Client: The target is the copper chaperone CopZ from Nonomuraea: MTLSVAVTGMSCGCSASTIRAQVLPLRGVERVEVDVLGGRVTVSGGPLLEESQVRAAIVEAGYKVAS

The starting binder is a nanobody: QLQLVESGGGLVQPGGSLRLSCEASGFISSIELMGWYRQAPGKQRELVAFIDGGGLIDYADSVKGRFTISRDNAKNTVYLQMNSLRPEDTAIYYCAAYVTIRGRDYNYWGKGTPVTVSS

This is the structural model for those sequences.
């Protein structure tokens, strides 16, 4: 299962580490790709992976999620 | 395979200190980020602190100024020094690592070490 989320406010590689750290504990997460310049976070994983939890984790990391 | 083993948890009084250790073994050269997470009863697992391969460190707001993450590269060990402990810090503390091997990403978790802060 792969989720792709548009994110605003990312400006550097430190954004990628912060987002990875917040998304890592979510159930079902296997891979987190952060495209800082493209403003996109892609999360891959098993069937327990939920988009709403990924969106919440990105907001907790301090960034805004586009709908 | 990467294995993570936590130690150092226990029972401590409010205002006390504990030092948690997380020793990594296996594919340690591929570790891009290591961190400490905690899960209190009835709550979701939350980030406490992390350190990445470039040396970037950050903390949850609730622990800033009280907890310090550090890494001993010679021992492949990450530490969490917890000072000025409060009852709200009571949780199971987990070590986690984010690893990239041949273009594939992997999450690894330790089994957790319980920390109880109570008078």
């Amino acid at each position: 299962m792969t989720l792709s989320v548009a994110v605003t406010g990312m400006s550097c590689g430190c954004s990628a580490s912060t987002i990875r750290a917040q998304v890592l504990p979510l159930r079902g997460v296997e891979r987190v790709e952060v495209d800082v310049l493209g403003g996109r976070v892609t999360v891959s994983g098993g069937p327990l992976l939920e988009e709403s939890q990924v969106r919440a984790a990105i907001v907790e990391a301090g960034y805004k999620v586009a709908s | 395979q990467l294995q993570l083993v936590e130690s150092g948890g226990g029972l401590v009084q409010p205002g006390g200190s504990l030092r948690l250790s997380c020793e990594a073994s296996g594919f340690i050269s591929s570790i891009e980020l290591m961190g400490w997470y905690r899960q209190a009863p009835g709550k979701q697992r939350e980030l406490v602190a992390f350190i990445d391969g470039g040396g970037l460190i950050d903390y949850a707001d609730s622990v800033k100024g009280r907890f310090t993450i550090s890494r001993d590269n010679a021992k492949n060990t990450v530490y969490l020094q917890m000072n000025s402990l409060r009852p709200e810090d009571t949780a199971i503390y987990y070590c986690a690592a984010y690893v990239t091997i041949r273009g594939r990403d992997y999450n690894y978790w330790g089994k957790g070490t319980p920390v109880t802060v109570s008078s």

Consultant: Every structure and binding effect we discuss is computed, not measured.

Client: The first mutant has serine in place of the binder's Gly53, numbering sequentially along each chain. The glycine makes no lasting contact with CopZ. Would serine help or hurt the interaction?

Consultant: Neither, really: predicted binding is about the same. Serine doesn't engage the target either, which probably explains it. The starting design remains the parent, the best so far and the base for further edits.

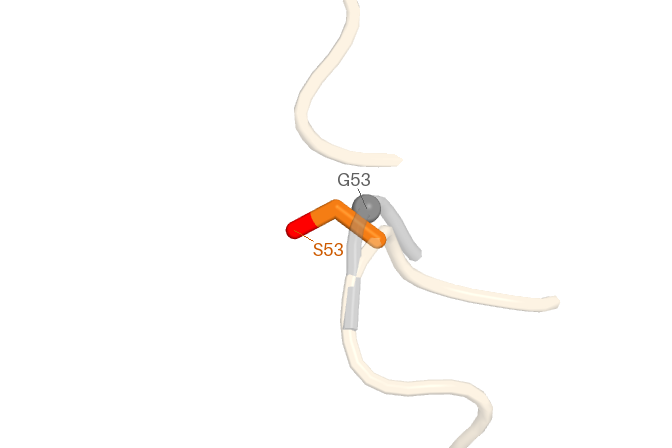
Serine (orange) in place of binder Gly53 (gray), with no target residue near enough to appear in blue. The close-ups each come from a single predicted structure, whose polar contacts are dashed; the description keeps to bonds found in a majority of the models.

Client: Next come phenylalanine in place of Leu56, which rests against target Cys14, and glycine in place of Arg102, which has no regular target partner. Is binding lost?

Consultant: No, a gain is predicted, and this becomes the parent. Phe56 still meets Cys14, while Gly102 stays off the target. Elsewhere, binder Glu32 and Arg104 gain salt bridges to target Arg20 and Glu30, respectively, and binder Leu33 takes over from Tyr37 in packing against target Ala21. The ring may cover the cysteine better, or glycine may let CDR3 settle differently, but neither edit can be credited alone.

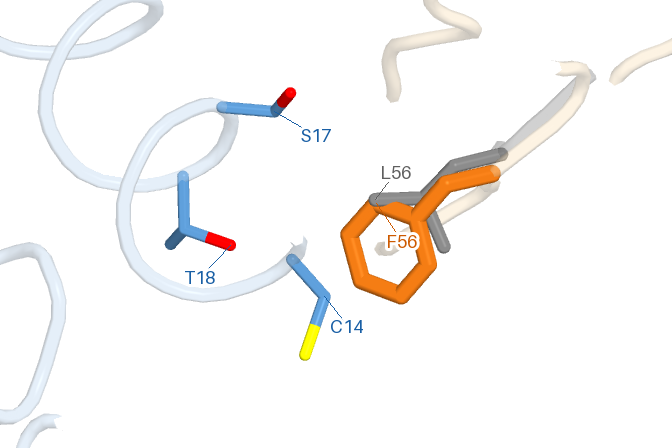
Phenylalanine in place of Leu56, beside target Cys14, Ser17 and Thr18.

Client: Take glycine in place of Ser30, which sits off the target, and glutamate in place of Asp105. That CDR3 aspartate forms salt bridges with target Arg20 and Arg31, touches Leu24, and hydrogen-bonds to the backbone of Glu30 and Val32. Does the pair sacrifice binding strength?

Consultant: Yes, predicted strength is sacrificed, and no reliable bound arrangement emerges. Glutamate keeps the charge, so its extra length may spoil a close fit, though the glycine could also contribute.

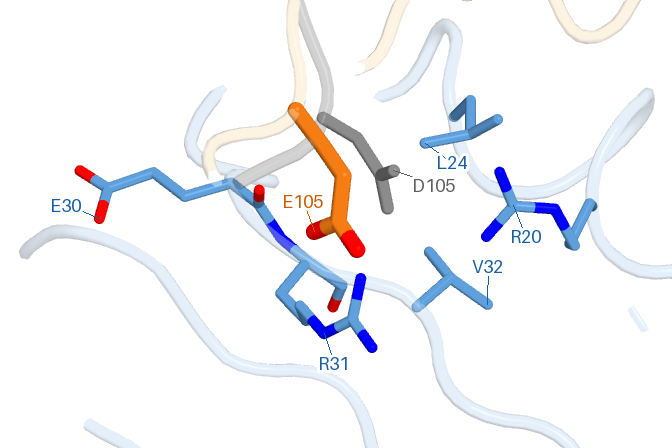
Glutamate in place of Asp105, overlaid on the parent's pose near target Arg20, Arg31 and Val32.

Client: What about lysine in place of that same Asp105, with phenylalanine in place of Thr100, which only grazes target Arg20 and Arg31? Help or hurt?

Consultant: Hurt, and badly, in the prediction. The mutant's placement is uncertain, but a positive lysine would probably be repelled by those two arginines. The bulky ring may add crowding.

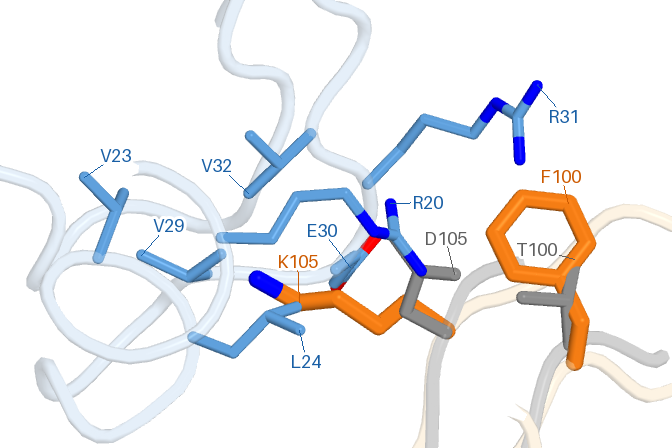
Lysine in place of Asp105 and phenylalanine in place of Thr100, overlaid on the parent's pose near target Arg20, Leu24 and Arg31.

Client: Binder Phe50, in CDR2, lies against Ser17, Thr18 and Ala21 of the target helix. Is binding lost with tyrosine in its place?

Consultant: Yes, computed binding declines sharply, leaving no trustworthy contacts to inspect. Tyrosine adds only a hydroxyl, so I infer that this snug spot poorly tolerates extra size or polarity.

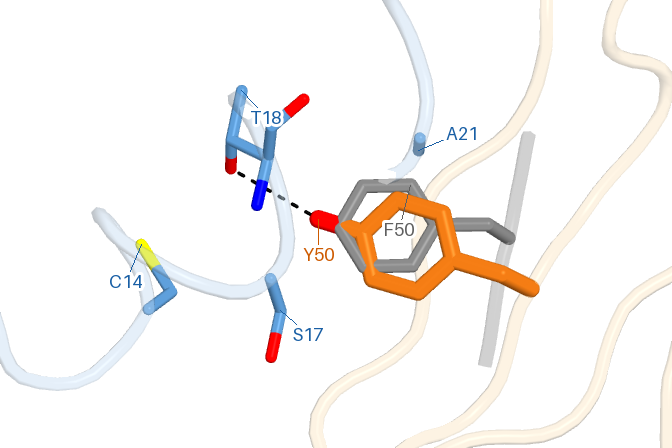
Tyrosine in place of Phe50, with target Cys14, Ser17, Thr18 and Ala21.

Client: Now threonine in place of Asp58, which brushes target Thr18, and glutamate in place of Arg104, which pairs with target Glu30. Does that cost strength?

Consultant: Yes, binding is expected to weaken. There is no dependable model of this complex, but the charge reversal would turn attraction to Glu30 into repulsion. The threonine's share is unknown.

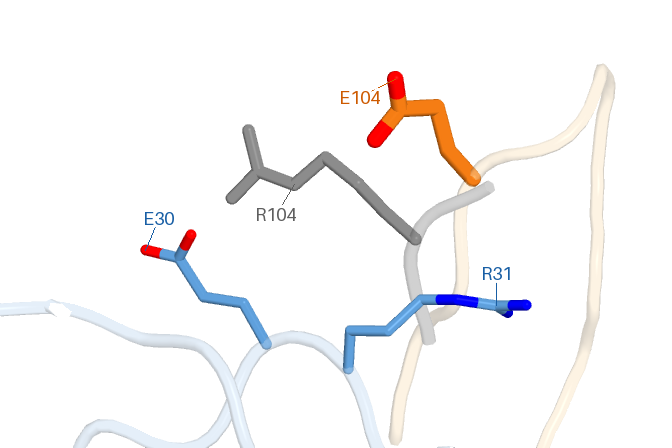
Glutamate in place of Arg104, overlaid on the parent's pose beside target Glu30 and Arg31.

Client: Binder Asp52 touches and hydrogen-bonds to target Ser17, while Phe56 covers target Cys14. Would tyrosine in place of Asp52 and asparagine in place of Phe56 help or hurt?

Consultant: Hurt, by a large predicted margin, and the binder can't be placed with confidence. Tyrosine may be too large to keep the serine bond, and asparagine offers the cysteine little nonpolar surface. Either or both could be responsible.

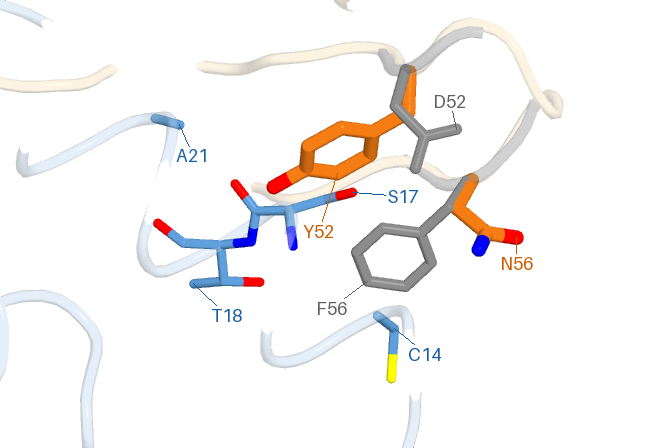
Tyrosine in place of Asp52 and asparagine in place of Phe56, overlaid on the parent's pose near target Cys14 and Ser17.

Client: In CDR1, Leu33 leans on target Ser17 and Ala21. Is binding lost with tyrosine in its place?

Consultant: Yes, modelled binding declines. Tyr33 reaches target Arg20, Ala21 and Leu24, and binder Tyr98 gains contacts too. However, the salt bridges from binder Glu32 and Arg104 disappear, as does Gly103's hydrogen bond, and Arg104 ends up near the target's like-charged Arg31. The larger ring seems to buy packing at the expense of charge pairing.

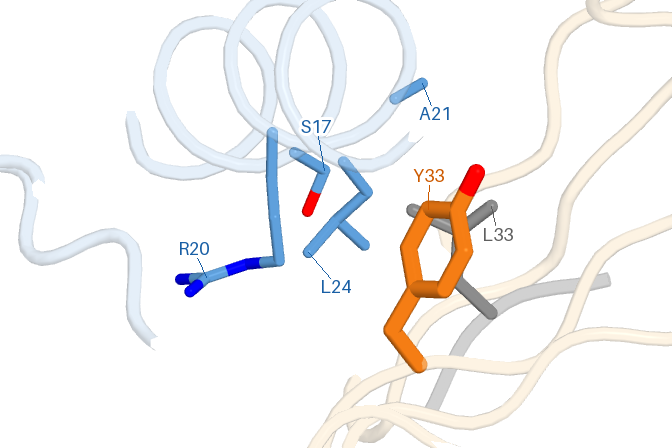
Tyrosine in place of Leu33, among target Ser17, Arg20, Ala21 and Leu24.

Client: Ile101, in CDR3, has no persistent contact with CopZ. Does arginine in its place sacrifice strength?

Consultant: No, predicted strength improves, making this the new parent. Arg101 finds no steady partner either, and binder Gly103 loses its backbone hydrogen bond to target Arg31, so the contacts don't explain the gain. Possibly a charged side chain suits an exposed loop better than a greasy one.

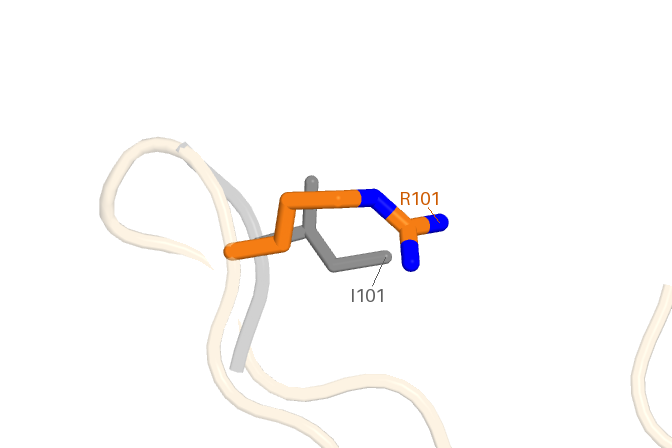
Arginine in place of Ile101, with no target residue close enough to show.

Client: Binder Tyr106 also lacks a stable target contact. Would serine in its place help or hurt?

Consultant: Hurt, according to the prediction. Ser106 just skims target Glu30. Binder Arg45 and Tyr98 gain contacts, but Thr100 loses a hydrogen bond to target Arg20, and Asp105 loses its hold on target Arg20 and Leu24. The tyrosine may brace CDR3 so that its neighbours line up.

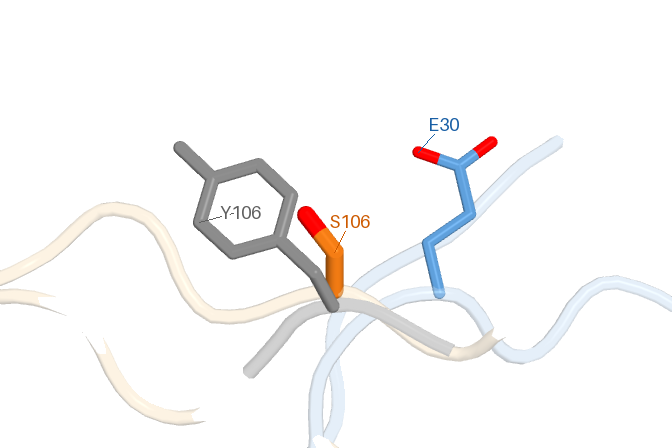
Serine in place of Tyr106 near target Glu30, with the parent overlaid on the mutant's pose.

Client: Consider glutamine in place of Phe50, the ring on the target helix, and isoleucine in place of Tyr98, which sits against target Leu24. Is binding lost?

Consultant: Yes, predicted binding falls steeply, with no convincing bound structure. Both edits remove aromatic rings, probably leaving the helix poorly covered, but their effects can't be separated.

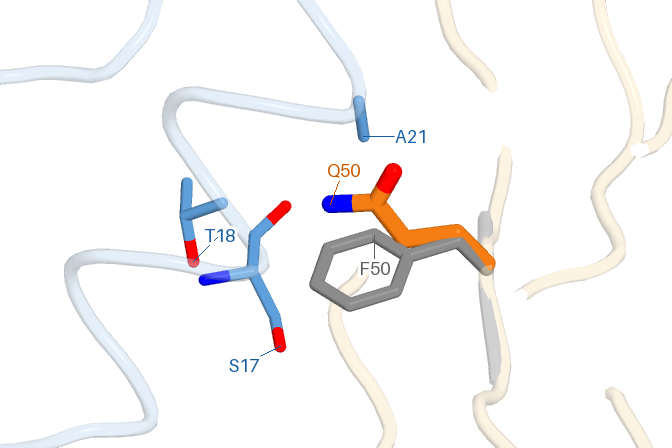
Glutamine in place of Phe50, overlaid on the parent's pose by target Ser17, Thr18 and Ala21.

Client: Does lysine in place of Asp52, the partner of target Ser17, sacrifice strength?

Consultant: Yes, a great deal of computed strength goes, and how this mutant would sit is unclear. A short acid accepts a hydrogen bond from serine readily. A long, positive lysine can't do that, and may also be unwelcome near target Arg20.

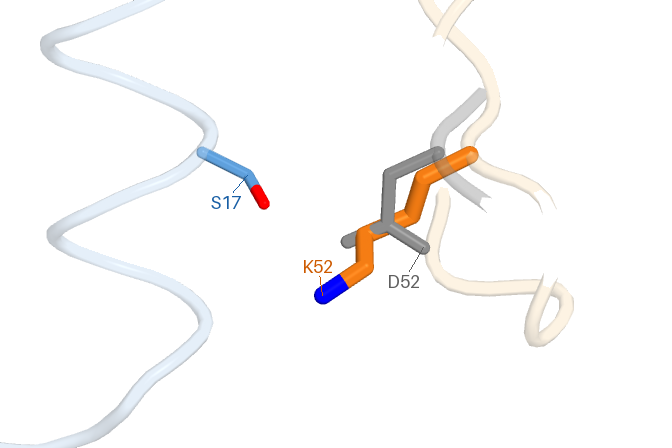
Lysine in place of Asp52, overlaid on the parent's pose beside target Ser17.

Client: Suppose we have glycine in place of Asp58, at the fringe of target Thr18, and phenylalanine in place of Tyr98, against target Leu24. Would they help or hurt?

Consultant: Help, with a large predicted gain, so both enter the parent. Gly58 makes no sustained contact, and Phe98 keeps the packing on Leu24. Shedding a hydroxyl beside leucine, or an acid near the interface, could lower the cost of displacing water. The contacts don't reveal which edit matters more.

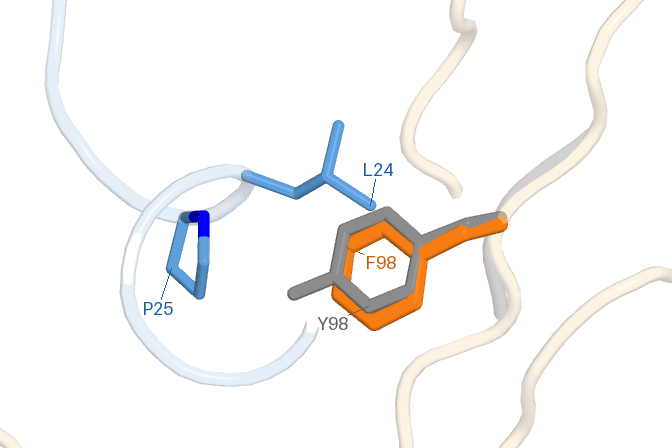
Phenylalanine in place of Tyr98, next to target Leu24 and Pro25.

Client: In this parent, Gly53 still sits clear of the target. Is binding lost with serine in its place now?

Consultant: No, it's predicted to be preserved. Serine again finds no partner, so the position seems indifferent to this small edit. The parent keeps glycine.

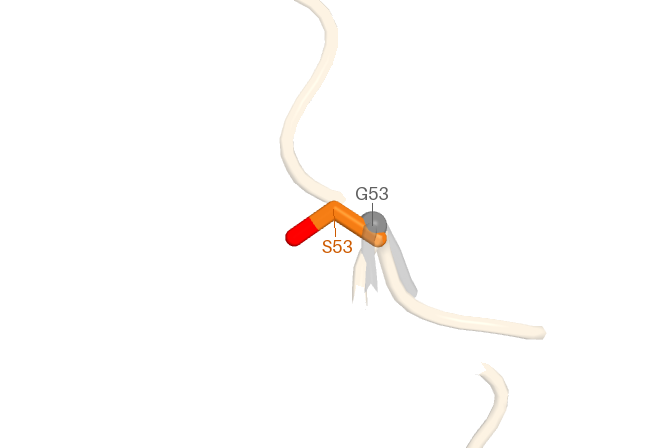
Serine in place of Gly53, with no target residue within drawing range.

Client: Does glycine in place of Asp52, which still bonds to target Ser17, sacrifice strength?

Consultant: Yes, modelled strength drops. Gly52 hardly reaches Ser17, the hydrogen bond is gone, and binder Leu33 loses a contact with target Arg20. Since simply removing the side chain hurts, the aspartate probably makes a contribution of its own.

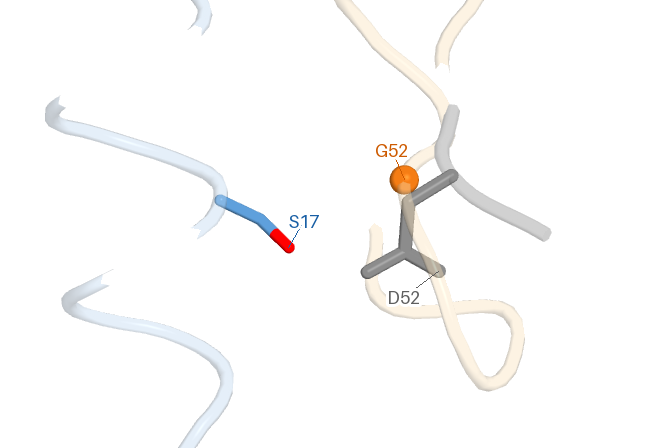
Glycine in place of Asp52, beside target Ser17.

Client: Would tyrosine in place of Phe50, on target Ser17, Thr18 and Ala21, plus tryptophan in place of Phe98, on target Leu24, help or hurt?

Consultant: Hurt: predicted binding is far weaker. Yet Tyr50 keeps its packing and adds hydrogen bonds to Thr18, while Trp98 extends to target Pro25. Binder Asn107 does lose its hydrogen bond to the Leu24 backbone, but the contacts hardly explain so large a drop. Tyr50 also fares badly alone, suggesting that its new bonds don't repay the cost of accommodating the hydroxyl. Neither edit is kept.

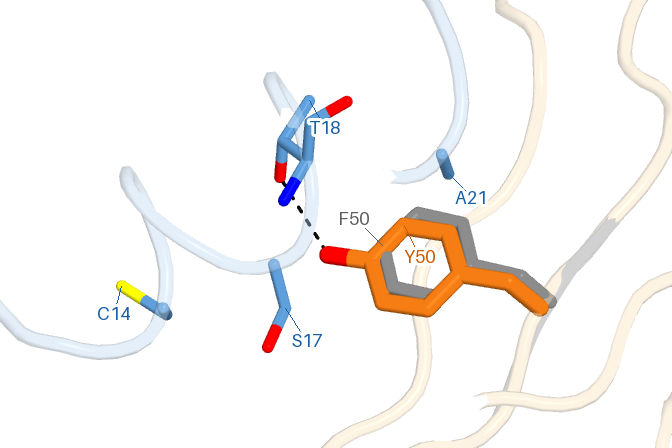
Tyrosine in place of Phe50, near target Cys14, Ser17, Thr18 and Ala21.

Client: Which design is best overall?

Consultant: The one carrying Phe56, Gly58, Phe98, Arg101 and Gly102, which is predicted to bind far better than the start: QLQLVESGGGLVQPGGSLRLSCEASGFISSIELMGWYRQAPGKQRELVAFIDGGGFIGYADSVKGRFTISRDNAKNTVYLQMNSLRPEDTAIYYCAAFVTRGGRDYNYWGKGTPVTVSS

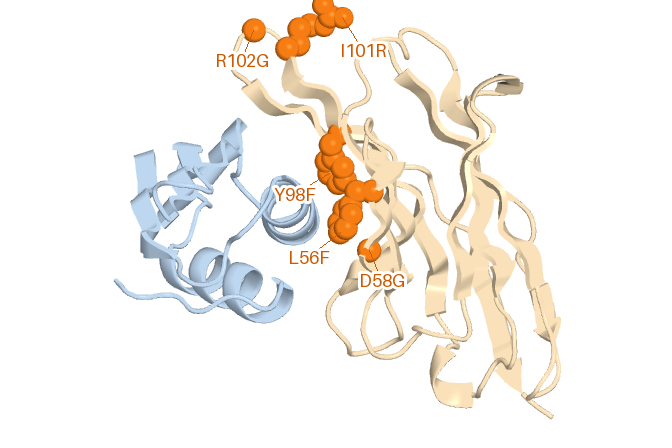
The final complex, with the target pale blue, the binder pale orange and the side chains that differ from the start as orange spheres.

Client: So what does this target want from a binder?

Consultant: The predictions favor nonpolar cover along its helix. Binder Phe56 covers target Cys14, Phe50 covers Ser17, Thr18 and Ala21, and Phe98 meets Leu24. The binder's Leu33 and Leu47 flank target Ala21, and its framework residues Tyr37 and Trp109 rest on target Pro25.

They also favor well-placed polar partners: a short acid at binder position 52 for target Ser17, another at 105 for target Arg20, Arg31 and the strand backbone, and a positive side chain at 104 for target Glu30. Binder Glu32 and Thr100 further engage Arg20.

They argue against tyrosine at binder positions 33 and 50, against losing Asp52 and, from paired edits only, against reversing the charges at 104 and 105. Positions without direct contacts count too: the predictions prefer arginine to isoleucine at 101, and tyrosine to serine at 106.